Researcher: The target is a sigma factor from Clostridium botulinum, possibly just one domain of it: MENIIKKAKEGDRASIVSIIEKYKPIIFKSAHKYNIPGYDFQDLVQHGYLSVIKAIHKYTLGRNSYNGYFINSISLNFKALLKGEIKH

The starting nanobody, numbered sequentially along its chain, is: QVQLQESGGGLVQAGGSLRLSCAASGSIEGIDLMGWYRQAPGKEREFVAGITSYGETYYADSVKGRFTISRDNAKNTVYLQMNSLKPEDTAVYYCAVMKLRISDPRYGDVTIDIYWGQGTQVTVSS

Predicted starting complex, target first:
């Protein structure tokens, strides 16, 4: 996983998609859970995918804590959207 | 489909500033992320800064507090203001644009298109 994150940080498309796919179940769970005016399910899934890409770039390699980091990052980004701290 | 035009690189003394620009054209509808990467000789390309379609910014730790990314939506242009430049910032800087497409919302199948600029040289002398 750390090698995949390293390649994703370098802008490797396949590595980015692989990480998104790993966290898709959590993104879908969050997208089903929230009801945000003006955002449909696909908008929320998109937000979750963007949250993963941002987390890839912010994650520090070598910590061996990637799973908790990505899960927490996804959760915080959905909460920020719900609170109106991120505008479209 | 997306063409990127970079500018603003050059030679600068340590402590100085530069502003990079990247204008996107072509199929610019649906751009989700714009950002900057850099590659120094003999090193891997690394992320520098990004901005989402929502205007949210994020930075590599090595540039945080010194670099500022911004976006002009009317011009489809992203900027990187680089302050307090150090010799270790010397690299070719690449603009990057990402479009995410979801082909089946029931399954969330995603395709990512990444478009790269030609690169602009930034050289910081000590």
């Amino acid at each position: 996983m750390e090698n995949i994150i390293k390649k994703a940080k370098e802008g490797d498309r396949a590595s980015i998609v692989s990480i998104i796919e790993k966290y898709k179940p959590i993104i879908f769970k969050s997208a089903h859970k929230y009801n945000i005016p003006g955002y449909d399910f696909q908008d929320l899934v998109q937000h979750g995918y963007l949250s993963v890409i941002k987390a890839i770039h912010k994650y520090t390699l070598g910590r061996n804590s990637y799973n908790g980091y990505f899960i927490n990052s996804i959760s915080l980004n959905f909460k920020a959207l719900l609170k109106g701290e991120i505008k479209h | 489909q997306v063409q990127l035009q970079e500018s603003g690189g050059g030679l600068v003394q340590a402590g100085g500033s530069l502003r990079l620009s990247c204008a996107a054209s072509g199929s610019i509808e649906g751009i989700d992320l714009m950002g900057w990467y850099r590659q120094a000789p003999g090193k891997e390309r690394e992320f520098v800064a990004g901005i989402t379609s929502y205007g949210e910014t994020y930075y590599a730790d090595s540039v945080k507090g010194r670099f500022t990314i911004s976006r002009d939506n009317a011009k489809n242009t992203v900027y990187l203001q680089m302050n307090s430049l150090k010799p270790e910032d010397t690299a070719v800087y690449y603009c990057a644009v990402m479009k995410l497409r979801i082909s089946d919302p029931r399954y969330g199948d995603v395709t990512i298109d990444i478009y790269w600029g030609q690169g602009t040289q930034v050289t910081v002398s000590s």

Modeller: All structures and outcomes here are predictions from a structural model, plausible but not confirmed by measurement.

Researcher: What does Leu33→Phe do in the nanobody's CDR1?

Modeller: It brings a large predicted loss. Leu33 lies against the target's Leu50 and Ile53, a hydrophobic patch on a helix. With phenylalanine the model cannot place the binder reliably, so there are no new contacts to explain the loss.

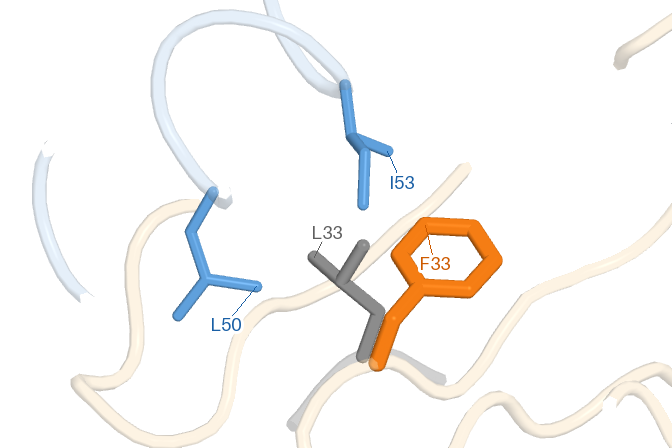
Leu33→Phe near Leu50 and Ile53, with the old side chain gray, the new one orange and target residues blue. These views use one predicted model apiece and draw its polar contacts as dashes; the text counts only contacts that most of the models share.

Researcher: And the smaller Leu33→Val?

Modeller: That is predicted to weaken binding too, though less severely. Valine may be too short to cover the target's Leu50 and Ile53, but the binder's placement is again uncertain. Leucine stays for now.

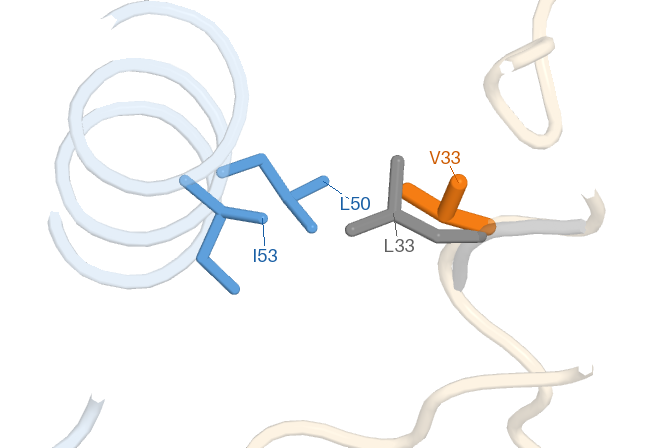
Leu33→Val, laid onto the earlier design's pose, near the target's Leu50 and Ile53.

Researcher: What about Asp109→Asn in CDR3?

Modeller: It comes out far ahead in the prediction and becomes the working design. Asp109 forms a salt bridge with the target's Lys24 but also sits near the like-charged Glu21. Neutral asparagine gives up the bridge and rests against Glu21. The binder's Val110 gains contact with Ile20 and a backbone hydrogen bond to Glu21, while Gly108 loses its bond to Tyr49. Relieving the repulsion seems to be worth more than the salt bridge.

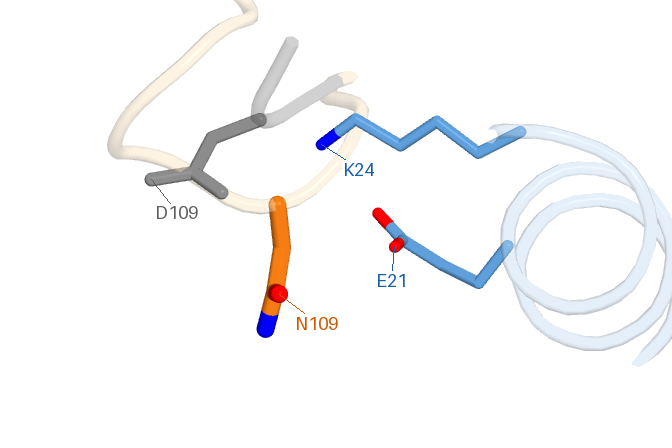
Asp109→Asn with the target's Glu21 and Lys24.

Researcher: How does Ile112→Leu, also in CDR3, fare?

Modeller: Predicted binding is stronger, and the edit is kept. Ile112 touches the target's Val17 and makes a backbone hydrogen bond to Arg13. Leucine trades that bond for contact across Arg13, Ile16 and Val17, perhaps because branching farther from the backbone suits this helix face. Elsewhere in the loop, Val110 lets go of Ile20 and Glu21, while Leu100 and Gly108 gain backbone bonds to the target's Gln46 and Tyr49, respectively.

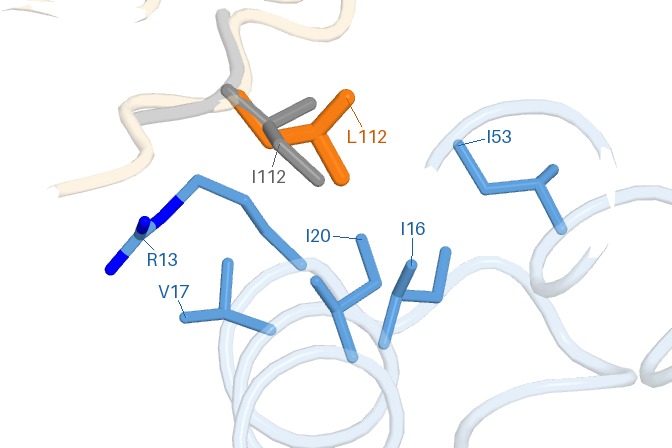
Ile112→Leu among the target's Arg13, Ile16, Val17, Ile20 and Ile53.

Researcher: In CDR2, what happens with Tyr54→Phe?

Modeller: It falls behind the working design in the prediction. Tyr54 lies against the target's Leu50, Ile86 and His88 and hydrogen-bonds to Lys54. Phenylalanine keeps Ile86 and His88 and picks up His47, but loses Leu50 and the bond. The hydroxyl probably helps hold the ring in place.

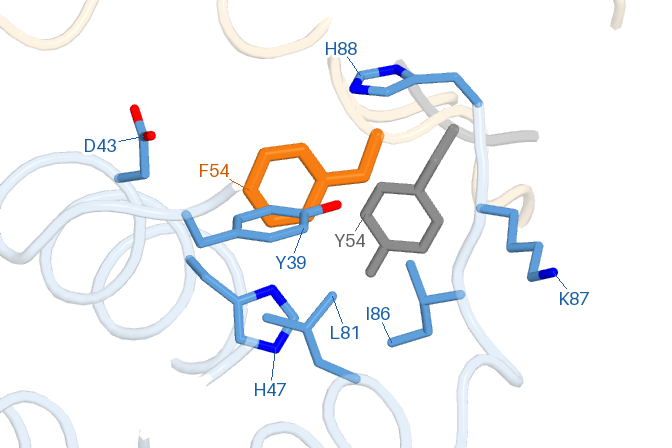
Tyr54→Phe near the target's His47, Ile86, Lys87 and His88.

Researcher: And the polar Tyr54→Asn?

Modeller: That is also a predicted loss. Asparagine touches the target's Lys87 and hydrogen-bonds to its backbone, but gives up tyrosine's partners. A small amide apparently cannot replace the ring's broad surface.

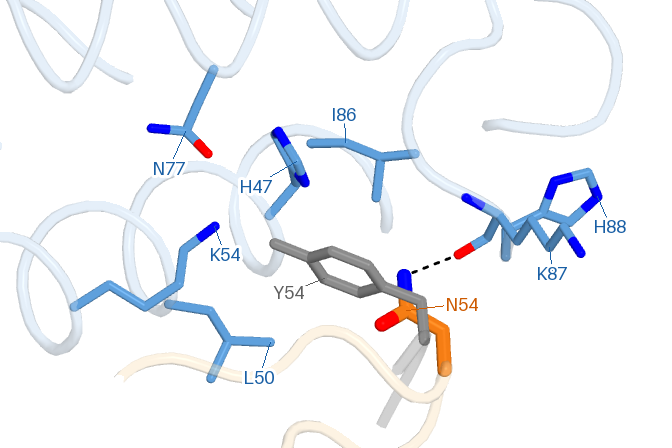
Tyr54→Asn with the target's Leu50, Lys54, Ile86, Lys87 and His88.

Researcher: What does Thr57→Ile do, further along CDR2?

Modeller: It is predicted to weaken binding. Neither side chain makes lasting contact with the target, so the effect is probably indirect. The binder's Tyr54 loses its bond to the target's Lys54, Tyr58 leaves Lys58, and Leu33 leaves Leu50. Val110 regains Ile20 and Glu21, apparently without compensating.

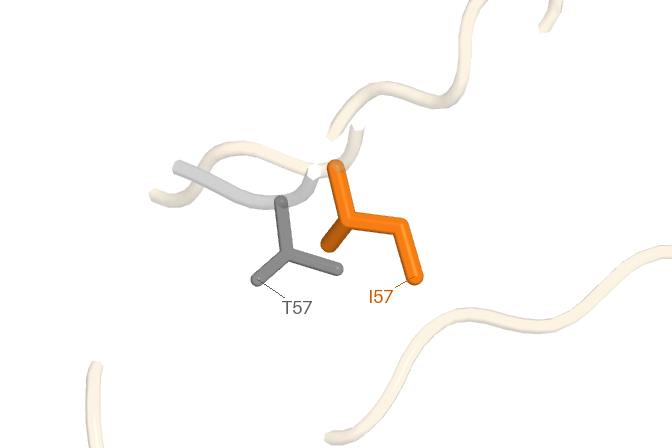
Thr57→Ile, with no target residue close enough to be drawn.

Researcher: How about Tyr54→Arg?

Modeller: Predicted binding is much weaker. Arginine abandons tyrosine's partners and lies against the target's Tyr39. In CDR3, Leu100 and Tyr107 lose their backbone bonds to Gln46 and Lys24. A positive charge may be unwelcome near the target's Lys54 and Lys87. Tyrosine stays.

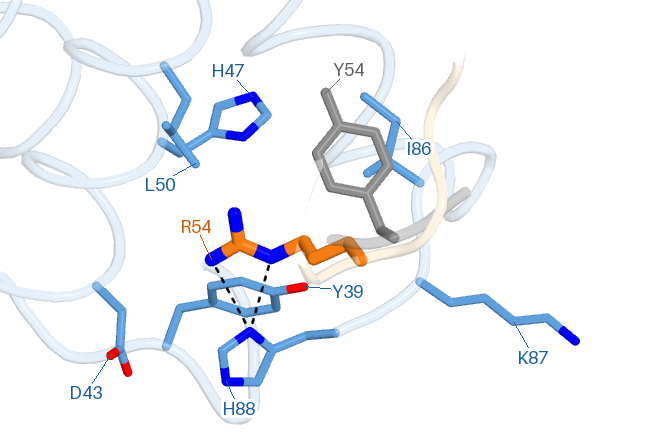
Tyr54→Arg near the target's Tyr39, Asp43, Ile86, Lys87 and His88.

Researcher: Back in CDR1, what about Leu33→Trp?

Modeller: It gives a predicted gain and joins the working design. Leucine by now touches only the target's Leu50, whereas tryptophan spreads over Ile53, Lys54 and His57. The binder's Tyr37 adds contact with His57 and Met98 with Ile16, although contacts with the target's Glu10, Gly11 and Lys54 are lost elsewhere. The broad indole may bridge along the helix as the other side chains cannot. The phenylalanine mutant predates the CDR3 edits, though, so the two rings are not directly comparable.

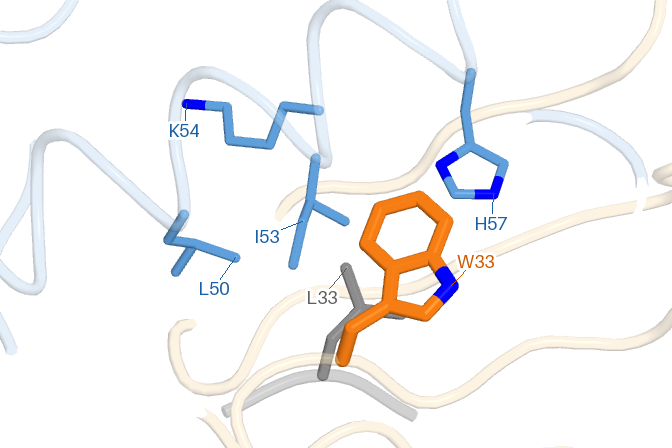
Leu33→Trp with the target's Leu50, Ile53, Lys54 and His57.

Researcher: What comes of Gly108→Tyr in CDR3?

Modeller: The prediction is essentially unchanged, so glycine stays. Tyrosine preserves the backbone hydrogen bonds to the target's Lys24 and Tyr49 and adds contact with Phe28, Phe41, Gln42 and Val45. Val110 gains Ile20, but the binder's Asp32 loses its bond to Gln46. There is room for a ring, yet covering more surface brings no net benefit.

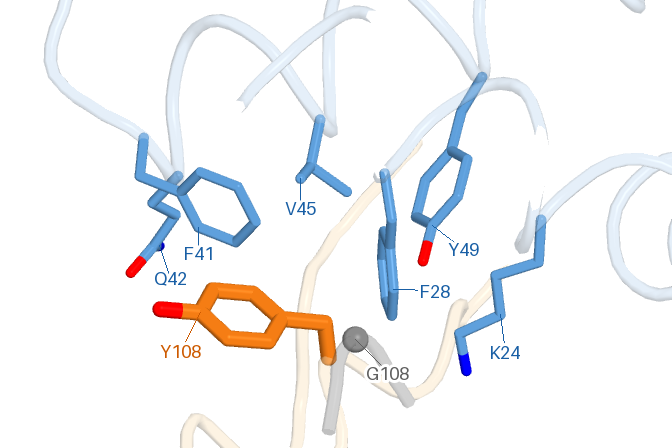
Gly108→Tyr among the target's Lys24, Phe28, Phe41, Gln42, Val45 and Tyr49.

Researcher: And Tyr54→Ser?

Modeller: This mutant comes out behind in the prediction. Serine only grazes the target's Ile86 and Lys87, losing the bond to Lys54 and the contact with His88. It has a hydroxyl, but presumably lacks the reach and surface that tyrosine's ring supplies.

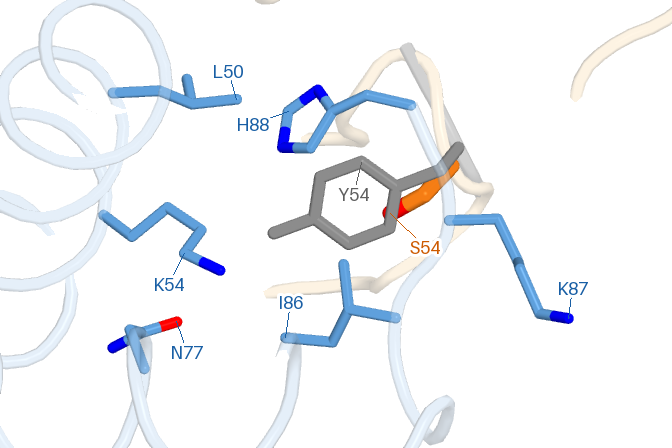
Tyr54→Ser near the target's Lys54, Ile86, Lys87 and His88.

Researcher: What does Ile114→Asp do, late in CDR3?

Modeller: The result is a large predicted loss. Ile114 rests against the target's Arg13, and aspartate keeps that contact and even adds a salt bridge. However, the binder's Met98 leaves Ile53, Ile102 leaves Gln42, and Tyr107 loses its backbone bond to Lys24. Isoleucine's nonpolar bulk may support the whole loop in a way that a charge pair cannot.

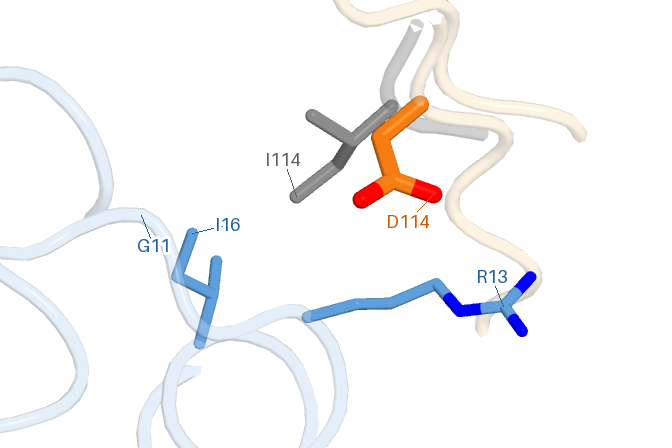
Ile114→Asp with the target's Gly11, Arg13 and Ile16.

Researcher: And the uncharged Ile114→Thr?

Modeller: It too is predicted to weaken binding sharply. Threonine still touches the target's Arg13, and Val110 gains Ile20, but Met98 again leaves Ile53 and Trp33 leaves Lys54. Since threonine is neutral and branched like isoleucine, the likelier problem in both mutants is a smaller, more polar side chain. Ile114 stays.

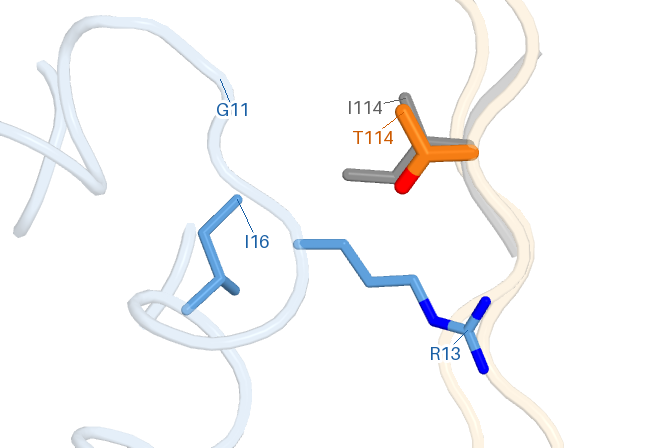
Ile114→Thr with the target's Gly11, Arg13 and Ile16.

Researcher: How does Tyr58→Met fare in CDR2?

Modeller: It comes out about level in the prediction and is not adopted. Methionine lies along the target's Lys54 and Lys58 as tyrosine does, suggesting that either can cover the lysines' hydrocarbon stems. Among other shifts, the binder's Glu56 gains a salt bridge with Lys58, while Trp33 loses contact with Lys54.

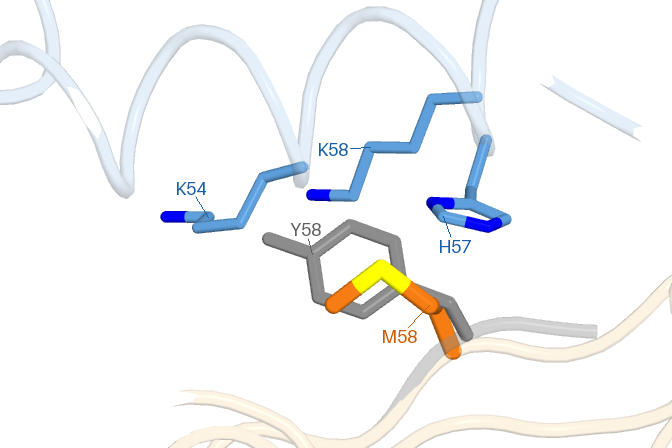
Tyr58→Met beside the target's Lys54, His57 and Lys58.

Researcher: What about Tyr54→Phe again, now with Trp33 present?

Modeller: This time the predicted loss is large. Phenylalanine touches the target's Leu50 and Ile86, but loses His88 and the hydrogen bond to Lys54. That bond disappears in both backgrounds, which supports a role for the hydroxyl. The contacts don't show why the cost is greater here.

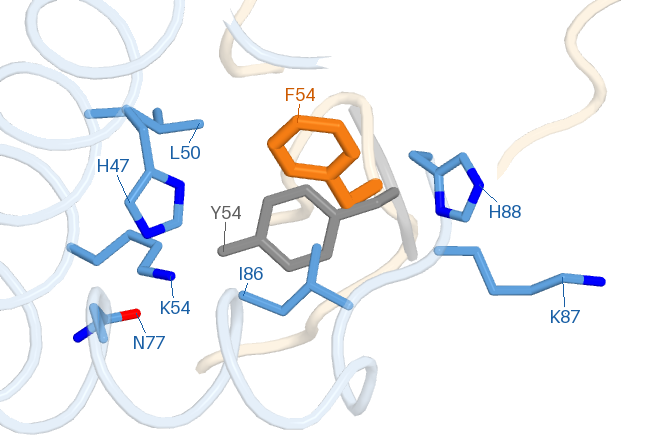
Tyr54→Phe with the target's Leu50, Lys54, Ile86 and His88.

Researcher: And Thr52→Ser, nearby in CDR2?

Modeller: Predicted binding is weaker, so threonine stays. Thr52 rests against the target's Lys54, whereas serine only brushes Leu50. The binder's Tyr54 gains His47 but loses its bond to Lys54, even as Glu56 gains contact with that lysine. Threonine's methyl group may help position the lysine for the tyrosine.

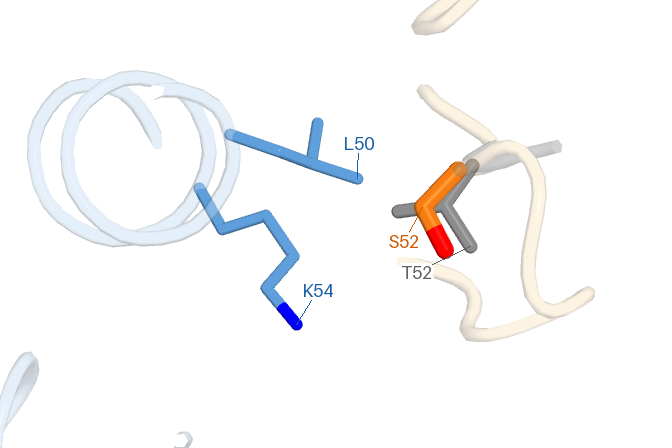
Thr52→Ser near the target's Leu50 and Lys54.

Researcher: What happens with Gly108→Glu?

Modeller: There is no clear predicted change, and the edit is not kept. Glutamate retains the backbone bond to the target's Lys24, loses the one to Tyr49 and forms no salt bridge. The binder's Val110 regains Ile20 and Glu21, and Tyr58 bonds to the target's Lys54. As with tyrosine, a side chain here seems tolerated but unrewarded.

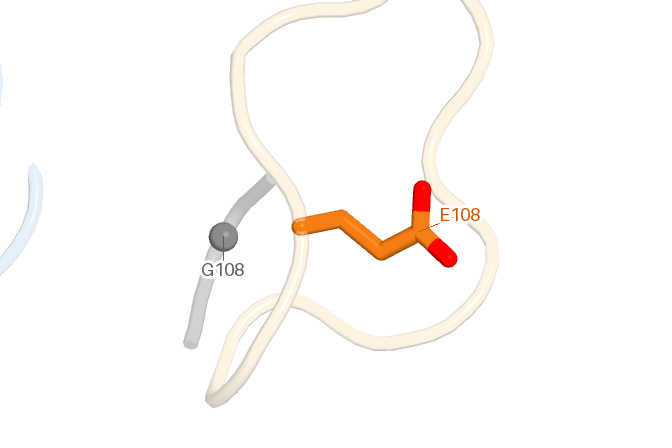
Gly108→Glu, with the old binder laid onto the new pose and no target residue close enough to be drawn.

Researcher: What does Ile102→Val do in CDR3?

Modeller: The prediction stays about even, and isoleucine is retained. Valine touches the same target residues, Gln42, Val45, Gln46 and Tyr49, and adds a backbone bond to Gln42. Val110 gains Ile20, while Tyr107 loses its bond to Lys24. Isoleucine's extra carbon appears dispensable.

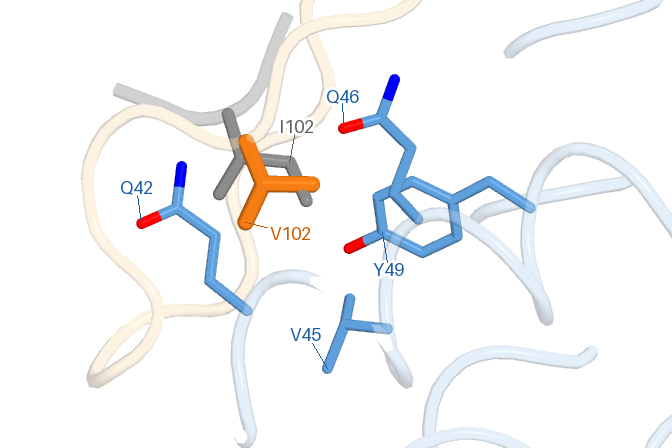
Ile102→Val among the target's Gln42, Val45, Gln46 and Tyr49.

Researcher: Which design is best overall?

Modeller: The one carrying Leu33→Trp + Asp109→Asn + Ile112→Leu. It comes out far ahead of the start in the prediction, with a confidently modelled interface. Its sequence is: QVQLQESGGGLVQAGGSLRLSCAASGSIEGIDWMGWYRQAPGKEREFVAGITSYGETYYADSVKGRFTISRDNAKNTVYLQMNSLKPEDTAVYYCAVMKLRISDPRYGNVTLDIYWGQGTQVTVSS

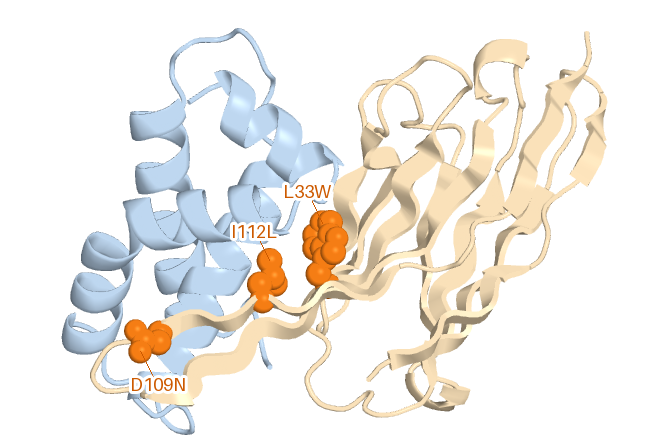
The final complex, with the target pale blue, the binder pale orange and the side chains that differ from the start as orange spheres.

Researcher: So what does this target want from a binder?

Modeller: The predictions favor nonpolar cover for its helices. In CDR3, Leu100 and an isoleucine or valine at 102 cover the area around the target's Gln46 and Tyr49, while Leu112 and Ile114 meet the stretch from Arg13 to Val17. Backbone bonds hold the loop to Lys24, Gln46 and Tyr49, and neutral asparagine is preferred to aspartate at 109. In CDR1, tryptophan at 33 spans the target's Ile53, Lys54 and His57, with the framework's Tyr37 and Phe47 also meeting that histidine.

In CDR2, the predictions favor tyrosine at 54, apparently for both ring and hydroxyl, with Thr52 and Glu56 joining it around the target's Lys54. Positions 58 and 108 are more forgiving. The changes to avoid are small polar residues at 114, phenylalanine, asparagine, serine or arginine at 54, serine at 52, isoleucine at 57 and, at least in the starting background, valine or phenylalanine at 33. Salt bridges are a poor guide on their own here: the largest predicted gain removes one, and a large predicted loss adds one.